Nanobody substitutions against a Sphingobium DUF6961 family protein

The target was a DUF6961 family protein from Sphingobium: MLDDWDLWAAAQQVIKQHGAKAPVYVTQRIGELAAAGDLDGVQAWQAIAERVDQLMDYRTGRPLNKQ

The starting nanobody, numbered sequentially and not by an antibody scheme, was: QVQLQESGGGLVQAGGSLRLSCAASGNIYSIIATGWYRQAPGKEREFVAGITIEGRIDYADSVKGRFTISRDNAKNTVYLQMNSLKPEDTAVYYCAVLAPTDDDETRFIKYWGQGTQVTVSS

Predicted structure:
Amino acid sequence: MLDDWDLWAAAQQVIKQHGAKAPVYVTQRIGELAAAGDLDGVQAWQAIAERVDQLMDYRTGRPLNKQ
Amino acid sequence: QVQLQESGGGLVQAGGSLRLSCAASGNIYSIIATGWYRQAPGKEREFVAGITIEGRIDYADSVKGRFTISRDNAKNTVYLQMNSLKPEDTAVYYCAVLAPTDDDETRFIKYWGQGTQVTVSS
Repeated sequence: MLDDWDLWAAAQQVIKQHGAKAPVYVTQRIGELAAAGDLDGVQAWQAIAERVDQLMDYRTGRPLNKQ
Repeated sequence: QVQLQESGGGLVQAGGSLRLSCAASGNIYSIIATGWYRQAPGKEREFVAGITIEGRIDYADSVKGRFTISRDNAKNTVYLQMNSLKPEDTAVYYCAVLAPTDDDETRFIKYWGQGTQVTVSS
């Protein structure tokens, strides 16, 4: 089970690997998992996609907030 | 497949220090993040500190200023320096790494170490 720390780390890695195409990549991954009936995979990747969207909106921000 | 070996736990008096180590072996190039977690008796496992392959670091509020996470890439080892220890820090401490499972990042999974006991006496 992925926790909040894991989901942010995964989102950052997706952006590192795919750059500006990261949103397209996560949408395609969700579609593939849904077509395969992998509901746990869909849930995990939807959580990753939400974080990718947030990181792409904050181009100069850090992937994980300092407190 | 990643294997983790924790070490450095033990018994220490309040106010003391310990350094935990998490040595990784196996498919270490797939690791994207390493975290330390702890679980006290009767409580849920909680995040303590994490470091990503990019060098991003985060801490739980309860340990900020007292604990420091670091990584030695040459030894594939992540450390948790625990200073100013309190009895409430008593727990089994686990390291965990996040890595993709196989083909093209189809899934991310977490590999866990065996845990090391930290006991802080008053």

All structures and binding effects here were computed rather than measured, so they are at best plausible estimates.

Step 1 put p.Leu98Lys and p.Glu105Tyr into the binder's CDR3 and underperformed badly in silico. Leu98 had rested against target Asp6, and Glu105 had hydrogen-bonded to target Gln17. The variant could not be placed reliably, so the starting design remained the template.

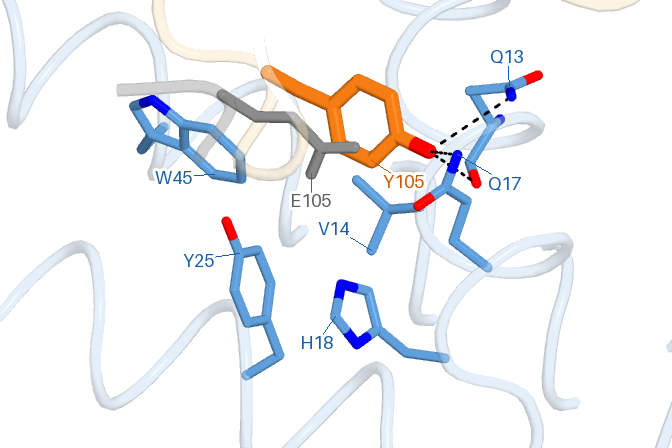
Binder p.Glu105Tyr (old side chain gray, new orange) is shown with target Gln13, Gln17 and Tyr25 (blue). In every panel, a dashed line is a polar contact in that particular model; the text follows the consensus of the predictions, so the two can differ.

Step 2 combined p.Thr34Leu, p.Gly50Phe, p.Leu98Val and p.Thr106Val, and was predicted to diminish binding sharply. Binder Thr34 and Gly50 had grazed target Trp5, while Thr106 had made a backbone hydrogen bond to target Trp45. Larger side chains may have crowded Trp5, but no trustworthy complex emerged to confirm this.

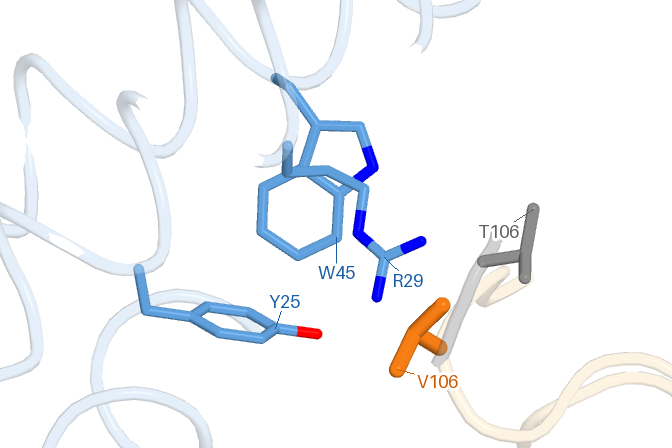
Binder p.Thr106Val is overlaid on the earlier pose beside target Tyr25, Arg29 and Trp45.

In step 3, p.Ile32Trp, p.Gly50Tyr, p.Glu54Leu and p.Asp104Leu greatly underperformed the template in silico. Binder Ile32 had touched target Gln13, Glu54 had formed a salt bridge with target Lys16, and Asp104 had made backbone hydrogen bonds to target Tyr25 and Arg29. The new binding mode was uncertain, though an aromatic ring at position 50 was again a suspect.

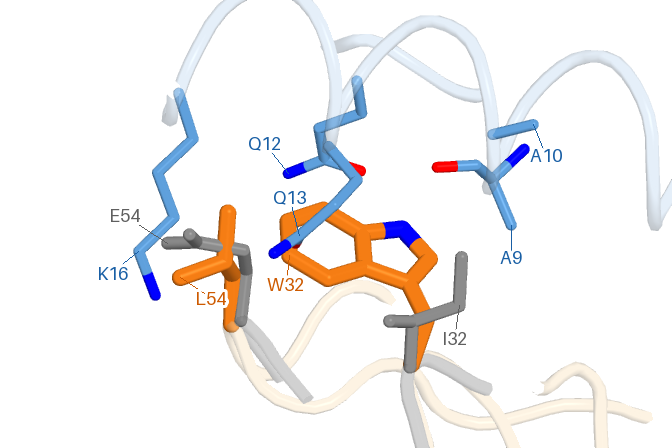
Binder p.Ile32Trp and p.Glu54Leu are overlaid on the earlier pose near target Ala9, Gln13 and Lys16.

Step 4, p.Arg56His with p.Leu98Gln, was expected to diminish binding greatly. Binder Arg56, in CDR2, had lain against the like-charged target Arg62. Any relief of that repulsion may have been outweighed by making position 98 polar, but the variant had no dependable pose to inspect.

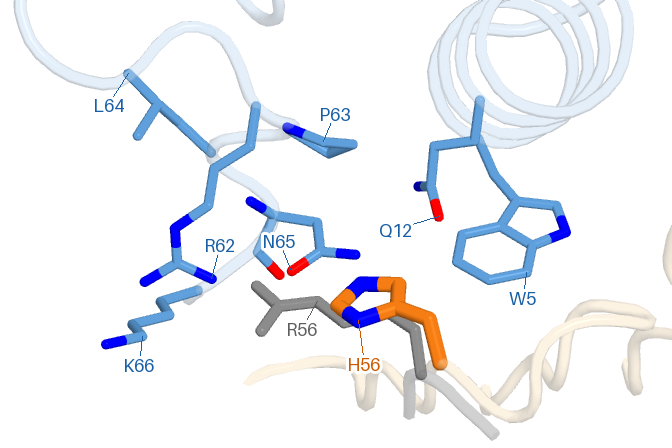
Binder p.Arg56His appears with target Trp5, Gln12 and Arg62.

Step 5 paired p.Glu54Thr with p.Arg107Gln and underperformed by a wide margin in silico. The substitutions removed the charges behind the salt bridges to target Lys16 and Asp38, respectively. No convincing complex was found, and the two effects could not be separated.

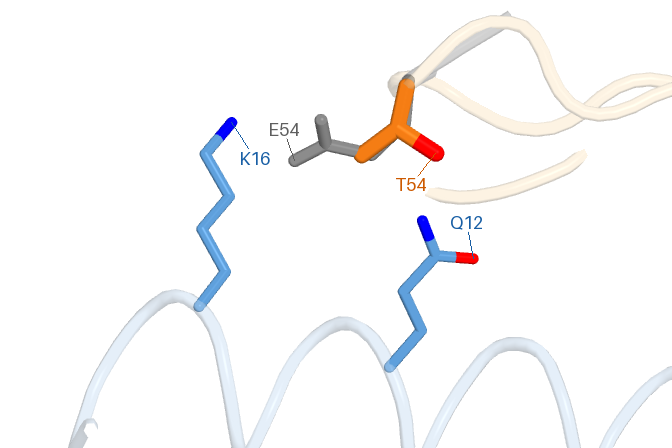
Binder p.Glu54Thr is overlaid on the earlier pose beside target Gln12 and Lys16.

With p.Asp104Trp and p.Lys110Asn, step 6 strongly diminished predicted binding. Binder Lys110, in CDR3, had formed salt bridges with target Asp3 and Asp6. A neutral amide cannot balance that acidic patch, a plausible cause, although the variant's placement was unresolved.

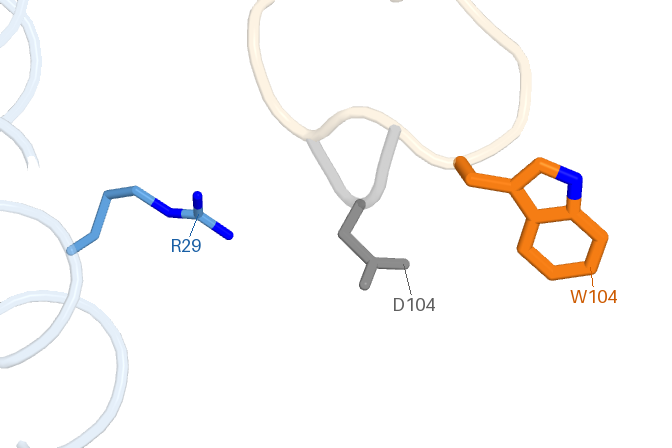
Binder p.Asp104Trp is overlaid on the earlier pose beside target Arg29.

Step 7 introduced p.Thr34Ser, p.Ile51Val, p.Ile53Val and p.Arg107Ile, and underperformed heavily in silico. The first three trimmed side chains that only brushed target Trp5 or Gln13. The fourth removed the charge facing target Asp38, as step 5 had, making it the likeliest culprit, though no reliable pose supported that inference.

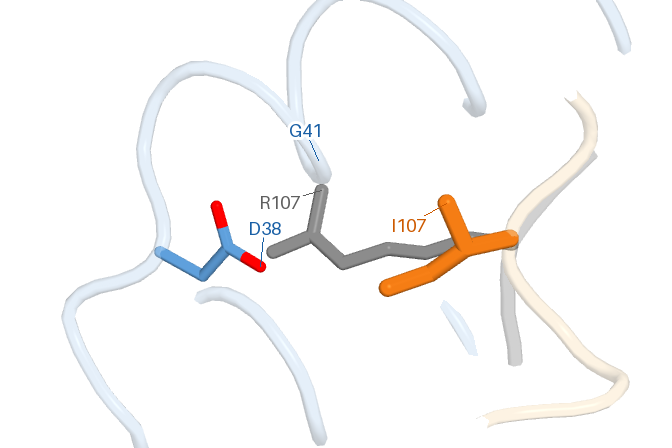
Binder p.Arg107Ile appears with target Asp38 and Gly41.

Step 8 made p.Arg56Asn, p.Asp58Leu, p.Leu98Val and p.Asp104Asn, and roughly matched the template in silico. Binder Asn56 exchanged the contact with target Arg62 for a hydrogen bond to target Gln12. The other substituted positions kept their contacts, and binder Ile32 gained packing against target Ala9 and Ala10. Position 98 thus seemed to tolerate a smaller hydrophobic residue, but nothing was carried forward.

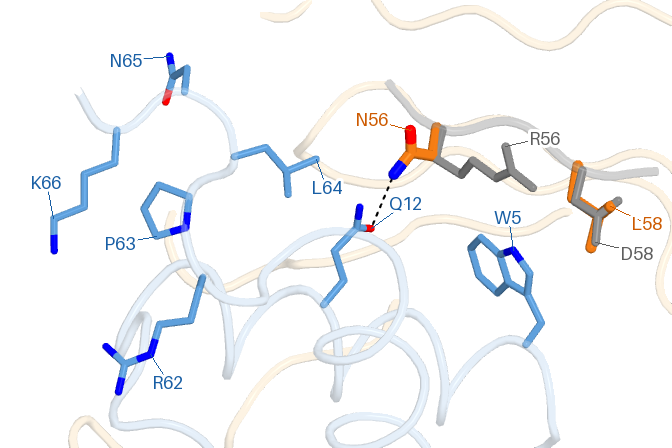
Binder p.Arg56Asn and p.Asp58Leu appear with target Trp5, Gln12 and Arg62.

In step 9, p.Asp104Met and p.Glu105Pro outperformed the template in silico. These CDR3 positions gave up their hydrogen bonds to target Tyr25, Arg29 and Gln17. Met104 only skimmed target Arg29 and Glu32, but Pro105 settled against target Glu32 and Leu33. Binder Arg107 also reached target Leu33, Phe108 traded target Leu2 for Val14, and binder Asp58 hydrogen-bonded to target Trp5. Proline may have stiffened the loop in a shape suited to nonpolar packing. Both substitutions entered the template.

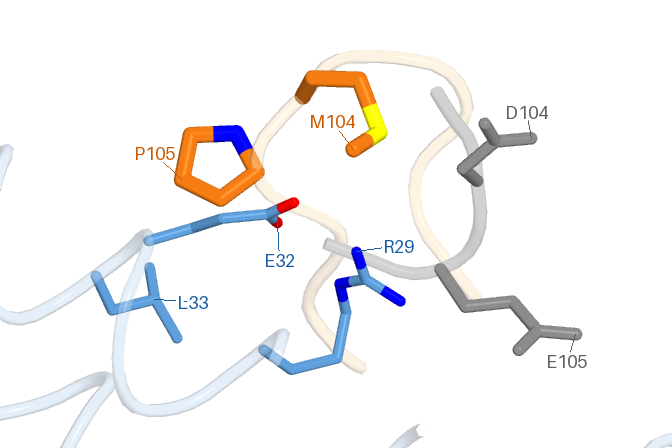
Binder p.Glu105Pro and p.Asp104Met appear with target Arg29, Glu32 and Leu33, with the old binder overlaid on the new pose.

Step 10, p.Glu54Asp with p.Met104Asp, was predicted to diminish binding substantially. Asp54 kept the salt bridge to target Lys16, and Asp104 formed one with target Arg29, which binder Thr106 also engaged. However, binder Pro105 came away from target Glu32 and Leu33, and binder Asp58 lost its hydrogen bond. The added charge pair apparently did not make up for those losses.

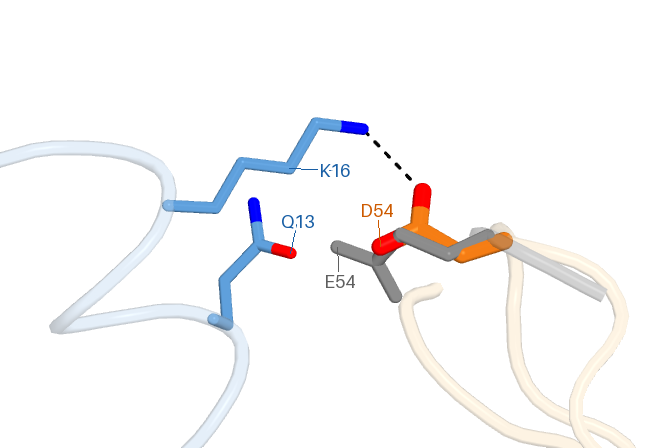
Binder p.Glu54Asp appears with target Gln13 and Lys16.

Step 11 brought p.Glu54Trp and p.Arg107Asn, and markedly underperformed in silico. Trp54 spread across target Gln12, Gln13 and Lys16 in place of the salt bridge. Asn107 hydrogen-bonded to target Arg29 and Trp45, abandoning target Leu33 and Asp38. This again suggested a need for arginine's reach and charge, although position 107 was never changed alone.

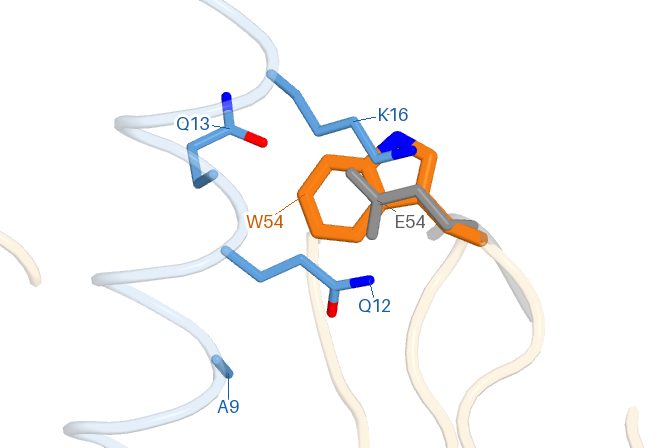
Binder p.Glu54Trp appears with target Ala9, Gln12, Gln13 and Lys16.

In step 12, p.Gly50Asp and p.Asp58Ser diminished modelled binding severely. Both CDR2 positions had faced target Trp5, with Asp58 providing packing and a hydrogen bond. No credible pose resulted, but a carboxylate replacing glycine beside the indole ring could have been costly to bury.

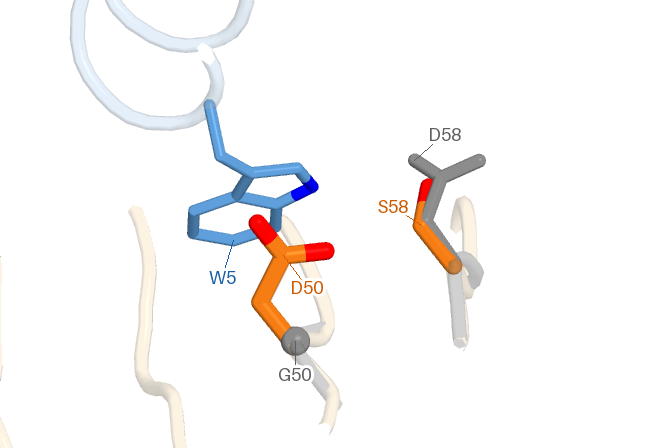
Binder p.Asp58Ser and p.Gly50Asp are overlaid on the earlier pose beside target Trp5.

Step 13 paired p.Arg56Gln with p.Phe108Tyr and was predicted to boost binding. Binder Arg56 had by then been leaning on target Gln12, and Gln56 hydrogen-bonded to it instead. Tyr108 kept target Ala10 and Trp45 but lost Val14 and Ile48. Since the aromatic packing thinned, the neutral amide seemed the likelier source of the gain, though neither change was isolated. Both were carried forward.

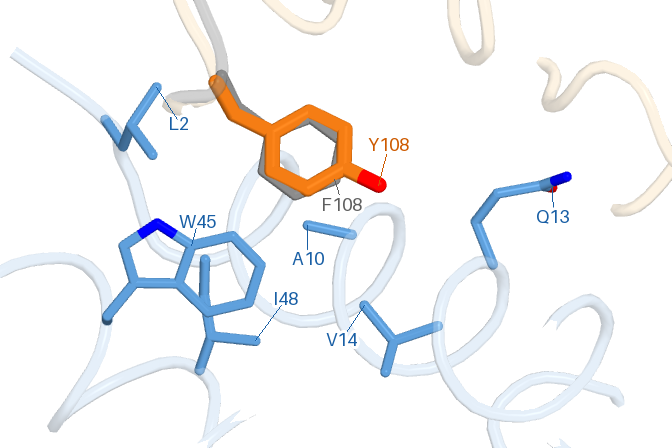
Binder p.Phe108Tyr appears with target Ala10, Val14, Trp45 and Ile48.

Step 14 combined p.Ile32Val, p.Glu54Leu, p.Pro100Leu and p.Tyr108Phe, and outperformed the template in silico. Phe108 recovered target Val14 and Ile48, suggesting that this nonpolar patch preferred a ring without a hydroxyl. Leu54 lay against target Gln12 and Lys16, so the salt bridge there appeared dispensable. Val32 held target Gln13 but released Ala10, and Leu100 just reached target Gln17, where proline had made no steady contact.

Elsewhere, binder Leu98 and Thr106 gained packing against target Ala10 and Arg29, respectively, while binder Pro105 left target Glu32 and binder Arg107 left target Leu33. All four substitutions joined the template, and none could be credited alone.

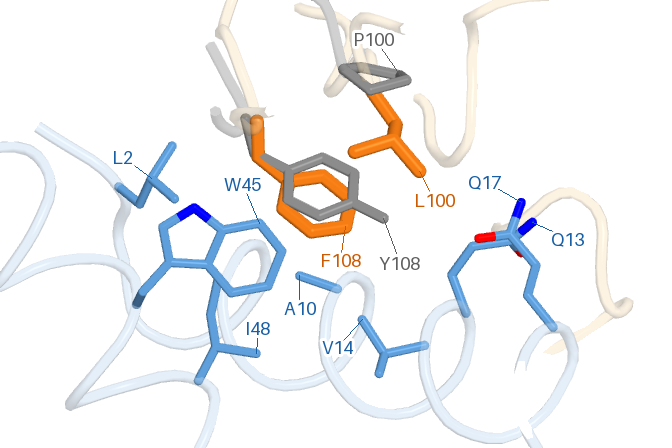
Binder p.Tyr108Phe and p.Pro100Leu appear with target Ala10, Val14, Gln17, Trp45 and Ile48.

With p.Gln56Glu and p.Leu100Arg, step 15 underperformed badly in silico. Glu56 pressed against target Gln12, which Gln56 only grazed in this template, and Arg100 hydrogen-bonded to target Gln17 and Tyr25. CDR1 gained contacts too. Yet binder Leu98, Pro105 and Phe108 lost target Ala10, Leu33 and Val14, respectively, so the polar gains may have come at the expense of more valuable hydrophobic packing.

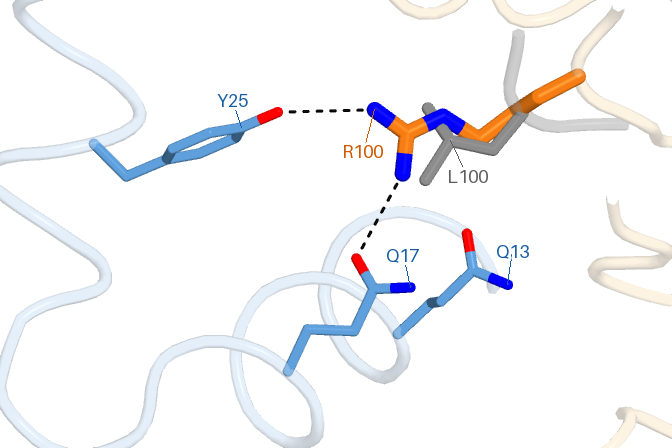
Binder p.Leu100Arg appears with target Gln13, Gln17 and Tyr25.

Step 16 made p.Gly50Asp, p.Leu54Asn, p.Asp58Arg and p.Thr106Asn, and was predicted to diminish binding sharply. Asn54 hydrogen-bonded to target Lys16, and Arg58 to the backbone of target Trp5, which Asp50 hardly touched. Meanwhile, binder Ala33 and Thr52 lost that tryptophan, and Asn106 kept its backbone bond but no longer lay against target Arg29. New hydrogen bonds again seemed a poor exchange for packing.

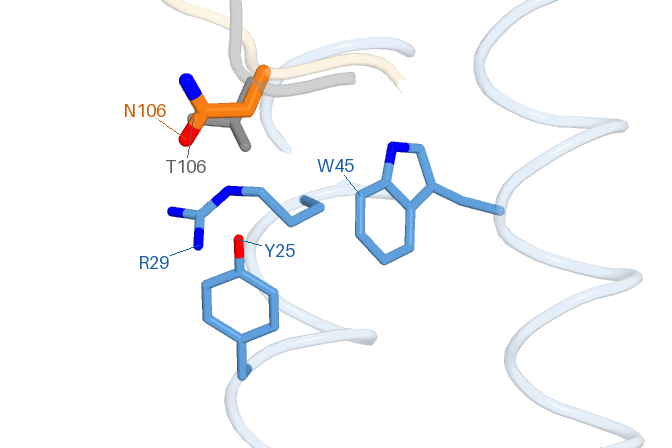
Binder p.Thr106Asn appears with target Tyr25, Arg29 and Trp45.

In step 17, p.Thr34Ser, p.Ile51Leu, p.Asp58Leu and p.Phe108Ile greatly underperformed in silico. The first three met target Trp5 much as before, although binder Ala33 lost it. Ile108 retained target Trp45 and Ile48 but swapped Ala10 and Val14 for Leu2. Binder Thr106 left target Arg29, while binder Pro105 regained target Glu32. Isoleucine probably could not span the patch as phenylalanine had.

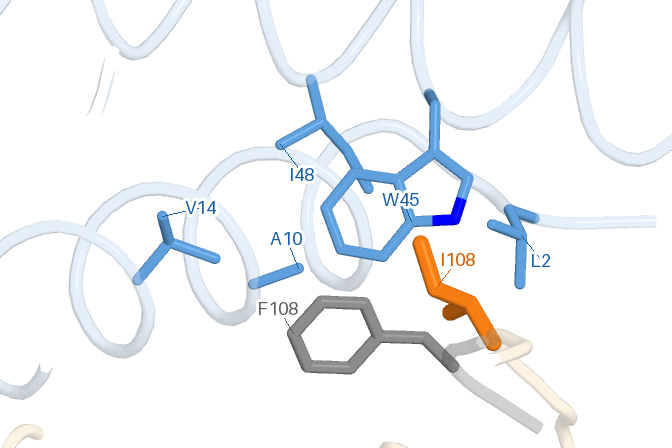
Binder p.Phe108Ile appears with target Leu2, Ala10, Val14, Trp45 and Ile48.

Step 18, p.Gln56Arg with p.Ile57Thr, was predicted to diminish binding. Arg56 made fuller contact with target Gln12 than glutamine had, and position 57 had no steady target contact before or after. The contacts did not explain the decline.

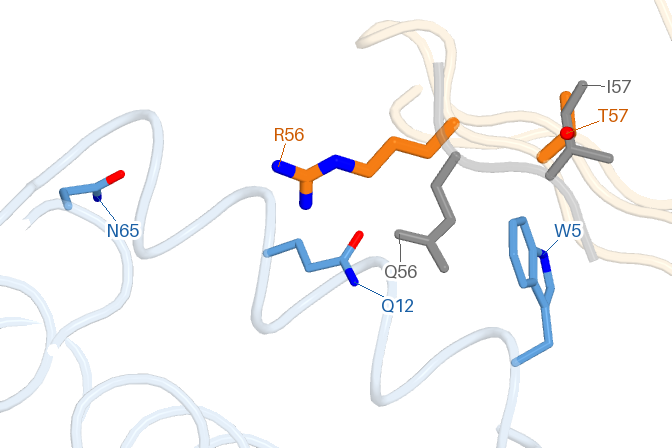
Binder p.Gln56Arg and p.Ile57Thr appear with target Trp5, Gln12 and Asn65.

The best design was the template from step 14, which far outperformed the start in silico and had a confidently predicted interface. It carried p.Ile32Val, p.Glu54Leu, p.Arg56Gln, p.Pro100Leu, p.Asp104Met and p.Glu105Pro: QVQLQESGGGLVQAGGSLRLSCAASGNIYSIVATGWYRQAPGKEREFVAGITILGQIDYADSVKGRFTISRDNAKNTVYLQMNSLKPEDTAVYYCAVLALTDDMPTRFIKYWGQGTQVTVSS

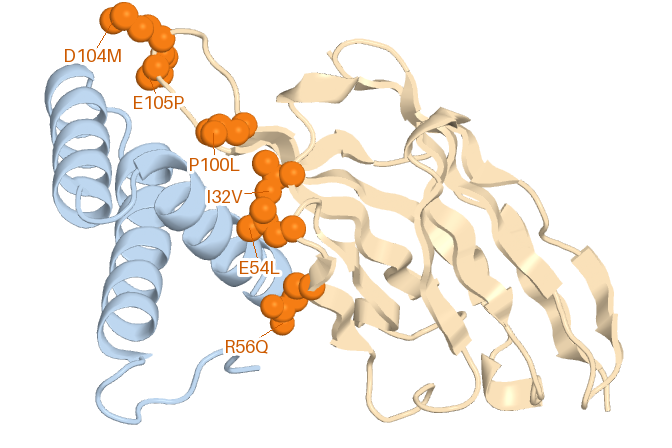
The whole final complex is shown with the target pale blue, the binder pale orange and side chains differing from the start as orange spheres.

Overall, the predictions favored a hydrophobic CDR3 surface flanked by positive charges. Binder Phe108 covered target Ala10, Val14, Trp45 and Ile48, supported by an aliphatic residue at binder position 98 against target Asp6 and Ala10. Binder Pro105 met target Leu33, and binder Thr106 rested on target Arg29 with a backbone hydrogen bond to target Trp45. Binder Arg107 paired with target Asp38, and binder Lys110 with target Asp3 and Asp6.

Outside CDR3, they favored surrounding target Trp5 with binder Ala33, Phe47, Thr52 and Asp58, keeping glycine at position 50, while framework Tyr37 hydrogen-bonded to target Asp3. Aliphatic residues at binder positions 32 and 54 and a neutral amide at 56 suited the target face formed by Gln12, Gln13 and Lys16.

The predictions disfavored bulk or charge at binder position 50, polar residues at 98, loss of the positive charge at 107 or 110, and polar contacts gained at the cost of hydrophobic packing. Because every step changed several residues, each of these preferences remained an inference.